The target was an Imm26 family immunity protein from Flavobacteriaceae.

Target sequence, possibly one domain of the protein: MKGNDNYKGILKAGDIFCIPLFIDPKEKATKSYTRVKYPEDKQYAFGRFIEDRAGGGVLVEVFEKTMTLKDYNQDLVKESGRLFPPVTTSGLEFTKKRWRLVSSDQDYDKINDSDYKQINLVIGTYDDLRVKNLYANKETEISEKEAEQYEAWKVWQPNQLEKRIIKELFVN

Starting nanobody, numbered sequentially along the chain: DVQLVESGGGLVQPGGSLRLSCAASESSISGDIIAWYRQGPGEQRELVAVIFSDGSAYYADSVKGRFTISRDNAKNMVYLLMSNLRPEDTAVYYCNRLLMGPWGQGTQVTVSS

Everything said here about structures and binding comes from computational prediction, not from measurement.

The first variant swapped F to V at position 52, in the binder's CDR2, and was predicted to be severely damaging. F52 had packed against K163 and I166 on a target helix, and with valine no reliable binding pose emerged. The short side chain probably could not cover the same surface. The starting design remained the current lead.

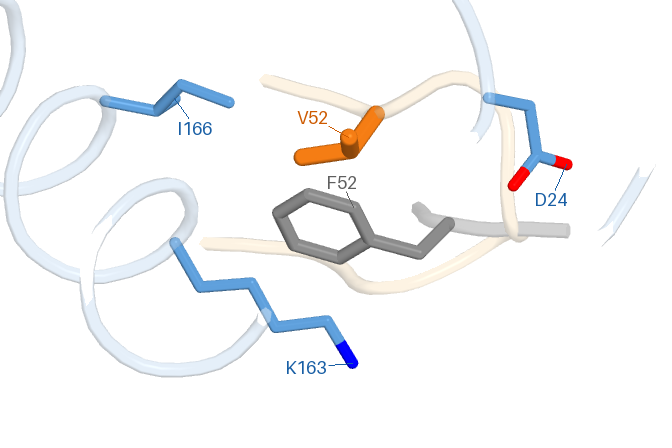
F to V at position 52 near target D24, K163 and I166, with the old side chain gray, the new one orange and target residues blue. The close-ups each come from a single predicted structure, whose polar contacts are dashed; the discussion ignores those that don't recur across predictions.

Swapping I to S at position 33 in CDR1, together with L to Y at position 98 in CDR3, gave a large predicted loss. I33 had rested against the target's D24, and L98 against its I166. Serine offers less packing surface and tyrosine needs more room, so either could explain why the complex could no longer be modelled convincingly.

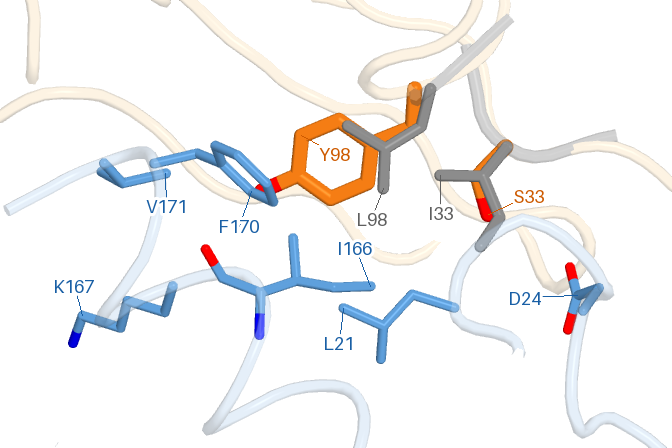
I to S at position 33 and L to Y at position 98, laid onto the earlier pose near target D24, I166 and F170.

F to H at position 52 was predicted to be strongly deleterious, and left no dependable pose. Histidine retains a ring, but a smaller, more polar one. Taken with the valine result, this suggested that the surface formed by the target's K163 and I166 needed both size and hydrophobicity.

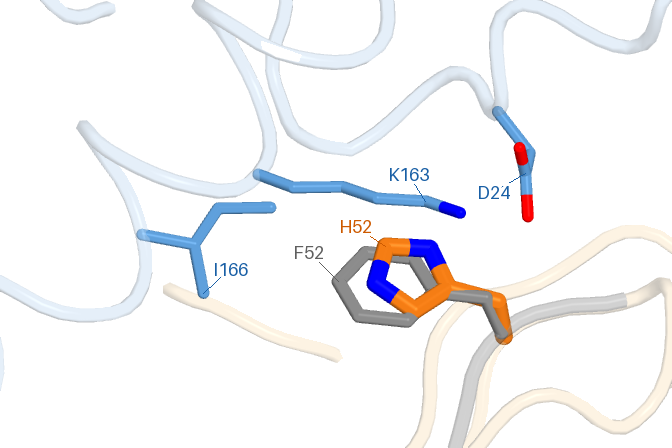
F to H at position 52, beside target D24, K163 and I166.

The next variant combined S to R at position 56, in CDR2, with L to I at position 98, for a steep predicted loss. S56 had hydrogen-bonded to the target's K163, where arginine would bring a like charge. Isoleucine, branching closer to the backbone, might also have fitted the target's I166 less well. With the pose uncertain, the two effects could not be separated.

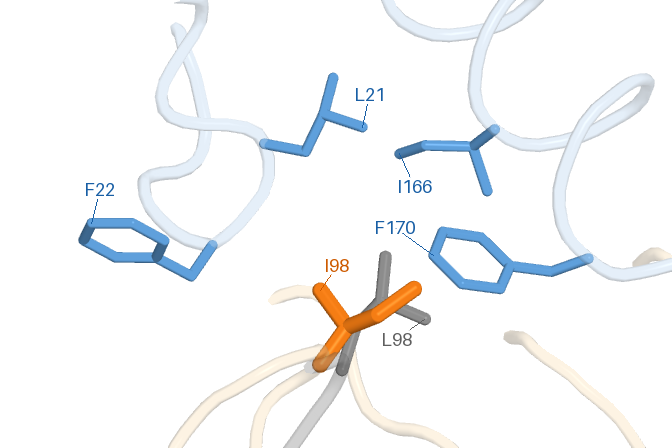
L to I at position 98, among target L21, F22, I166 and F170.

S to K at position 56 with Y to R at position 58, both in CDR2, was predicted to be highly damaging. S56 had bonded to the target's K163, while Y58 lay against K163 and K167. No credible pose was found, plausibly because the new positive charges faced a helix that was already rich in lysine.

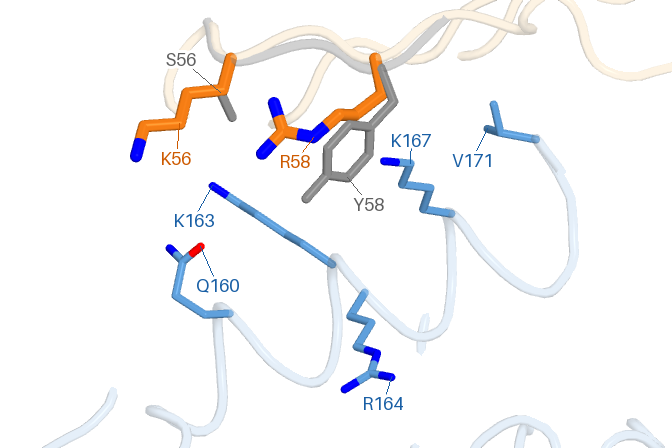
S to K at position 56 and Y to R at position 58, laid onto the earlier pose near target K163, R164 and K167.

S to G at position 53, in CDR2, was predicted to be beneficial. Serine had hydrogen-bonded to the target's D24 through both its side chain and its backbone, and glycine kept only the backbone bond. The contacts therefore did not explain the gain, although glycine's flexibility may have helped the loop settle. This variant became the current lead.

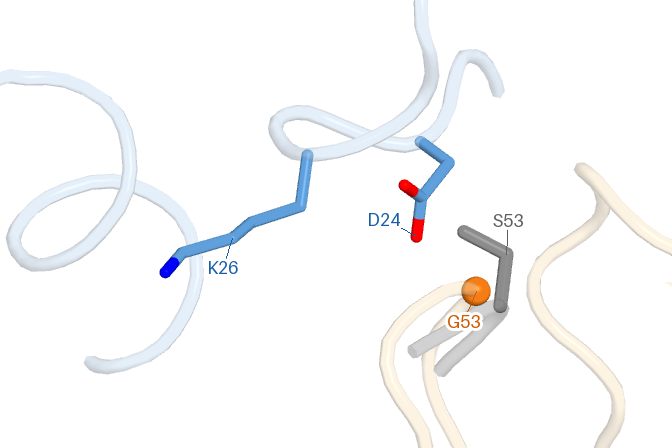
S to G at position 53, next to target D24 and K26.

A large predicted loss followed the swap of S to W at position 30, in CDR1. The serine had made no consistent contact with the target, yet with tryptophan the binder could not be placed reliably. No lost bond at that position accounted for this; perhaps the loop, as it stood, could not accommodate the bulky ring.

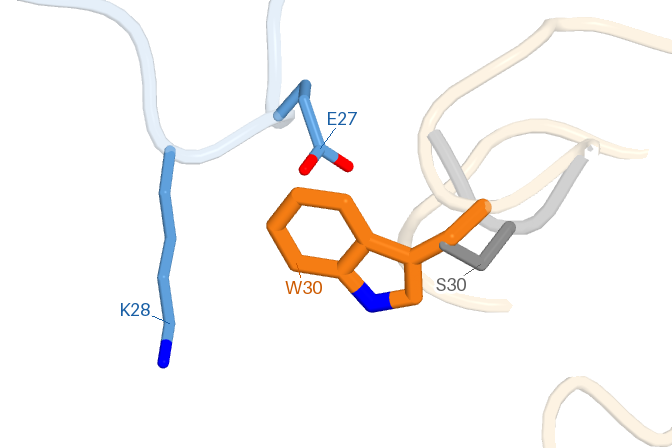
S to W at position 30, laid onto the earlier pose near target E27 and K28.

I to L at position 33 was predicted to be severely deleterious. Isoleucine had packed against the target's D24, whereas leucine yielded no trustworthy pose. Since the two match in size and hydrophobicity, the result pointed to a need for isoleucine's particular shape, either against the target or in supporting the binder's own loop.

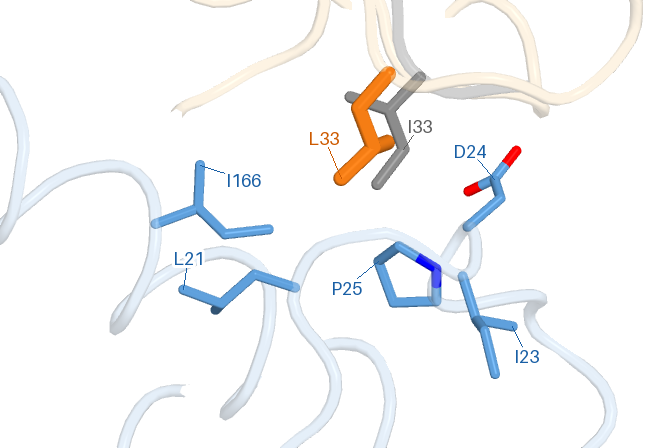
I to L at position 33, near target I23, D24 and P25.

Pairing I to R at position 33 with L to F at position 98 was predicted to be very damaging. Arginine might seem a natural partner for the target's D24, but it replaced a compact packing residue, and phenylalanine added bulk beside the target's I166. The model gave no convincing complex, and neither swap could be singled out.

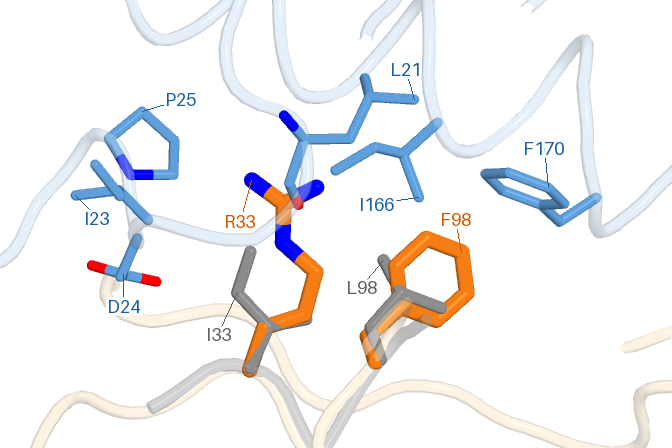
I to R at position 33 and L to F at position 98, laid onto the earlier pose near target D24, I166 and F170.

V to L at position 50, in CDR2, was predicted to be advantageous. Valine had only grazed the target's V171, and the longer leucine packed against it, apparently filling a hydrophobic gap. Elsewhere, the binder's D61 formed a backbone-to-backbone hydrogen bond with the target's N172, and its L98 reached the target's F170. The current lead now carried L50 along with G53.

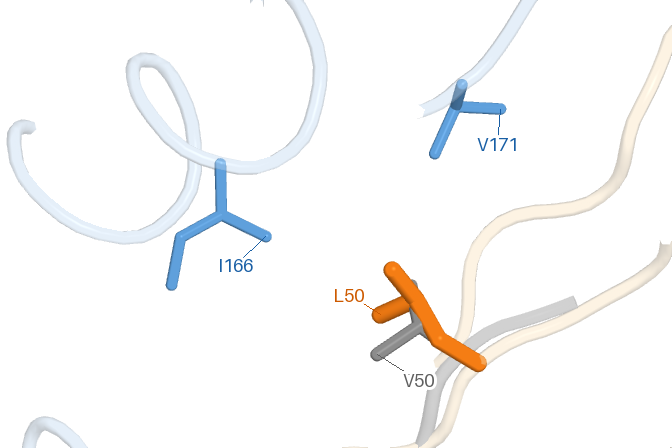
V to L at position 50, facing target I166 and V171.

L to F at position 50 brought a large predicted loss. The ring kept the contact with the target's V171 and added I166, while the binder's framework residue L47 picked up target F170. However, the binder's S56 and Y58 both lost their hold on target K163, and the bond from binder D61 to target N172 disappeared. Leucine seemed to fill this space, and phenylalanine to overfill it and displace its neighbours.

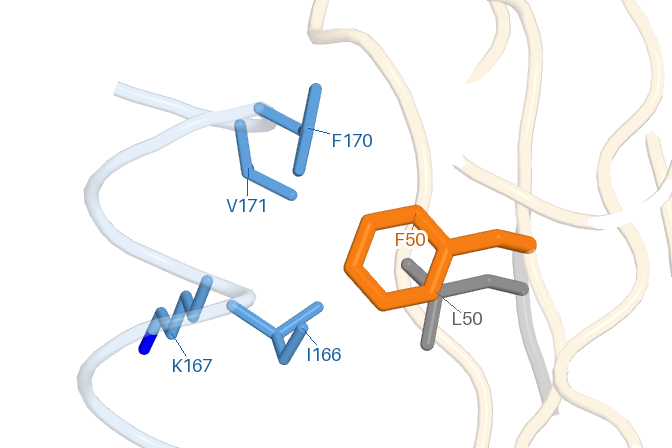
L to F at position 50, among target I166, K167, F170 and V171.

On its own, L to I at position 98 was predicted to be deleterious, though less drastically than the earlier pair that included it. Leucine had spanned the target's I166 and F170, but isoleucine touched only F170. Moving the branch toward the backbone probably cost the reach needed to bridge them.

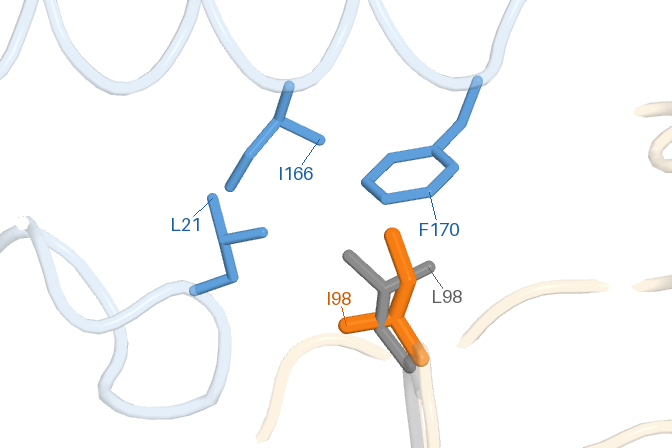
L to I at position 98, beside target L21, I166 and F170.

D to R at position 32, in CDR1, with L to I at position 99, in CDR3, was predicted to be neutral. D32 had made no lasting contact, and arginine merely brushed the target's D24. I99 kept leucine's packing on target L21 and F170 and added F22 and Q43. Meanwhile, the binder's M100 lost contact with target K42, and its R97 came close to that like charge. These effects may have cancelled, and the current lead stayed unchanged.

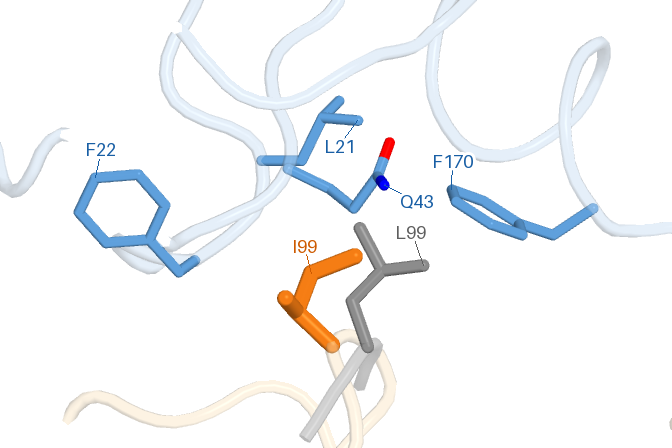
L to I at position 99, among target L21, F22, Q43 and F170.

Y to Q at position 58 was predicted to be strongly damaging. Tyrosine had lain across the target's K163, K167 and V171. Glutamine still packed on K167 and hydrogen-bonded to the backbone of K163, but no longer reached V171. The binder's L50 also lost V171, and its D61 lost the bond to target N172. The broad ring had probably steadied this whole side of the interface.

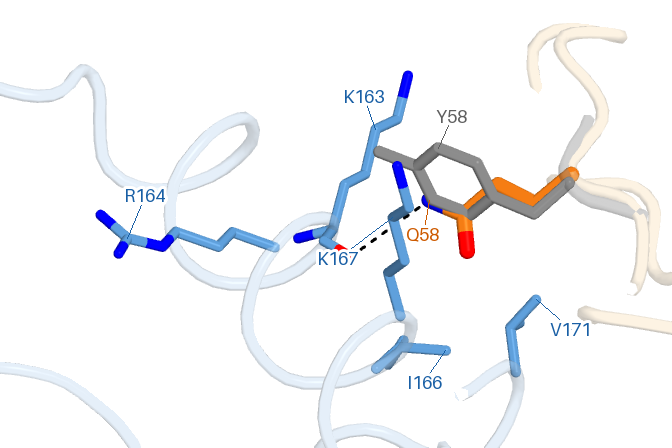
Y to Q at position 58, against target K163, K167 and V171.

S to W at position 30 with G to D at position 31, both in CDR1, gave a predicted gain. S30 had made no regular contact, and G31 had only skimmed the target's D24. Now W30 packed against the target's K26 and hydrogen-bonded to it through the backbone. D31 formed a salt bridge with K26 and a backbone-to-backbone bond with D24, and the binder's L50 also reached target I166. Aspartate may have anchored the loop so that the previously damaging tryptophan could fit. But D31 was never tried alone, and L50 had arrived in the meantime, so the credit could not be divided. Both swaps joined the current lead.

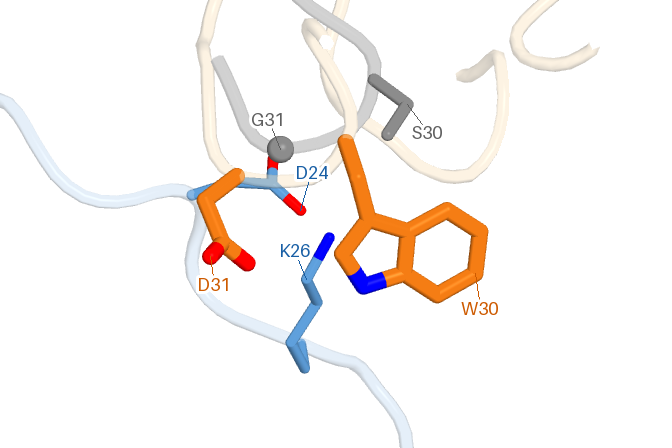
S to W at position 30 and G to D at position 31, beside target D24 and K26.

That variant was the best overall. With W30, D31, L50 and G53, it had a confidently modelled interface and a large predicted gain over the starting nanobody.

Its sequence was: DVQLVESGGGLVQPGGSLRLSCAASESSIWDDIIAWYRQGPGEQRELVALIFGDGSAYYADSVKGRFTISRDNAKNMVYLLMSNLRPEDTAVYYCNRLLMGPWGQGTQVTVSS

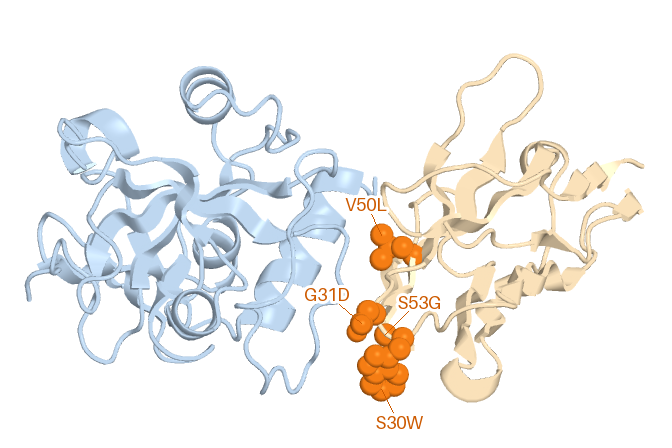
The final complex, with the target pale blue, the binder pale orange and the side chains that differ from the start as orange spheres.

For this target, the predictions favored closely fitted hydrophobic side chains against the helix and the adjoining V171. That meant phenylalanine at binder position 52, tyrosine at 58, and leucine at both 50 and 98, with L99 covering target L21 and F170. Around the target's K163, they favored keeping the salt bridge from binder D54 and the hydrogen bond from S56. Along the target loop from D24 to K26, they favored isoleucine at binder position 33, glycine at 53, and W30 paired with the acidic D31.

The predictions argued against smaller or more polar residues at binder positions 52 and 58, phenylalanine at 50, and W30 without its partner. Positive charge facing the helix's lysines also looked unfavorable, although it was only tested in paired swaps. Even exchanging leucine and isoleucine was predicted to be damaging at positions 33 and 98, so shape appeared to matter as much as hydrophobicity.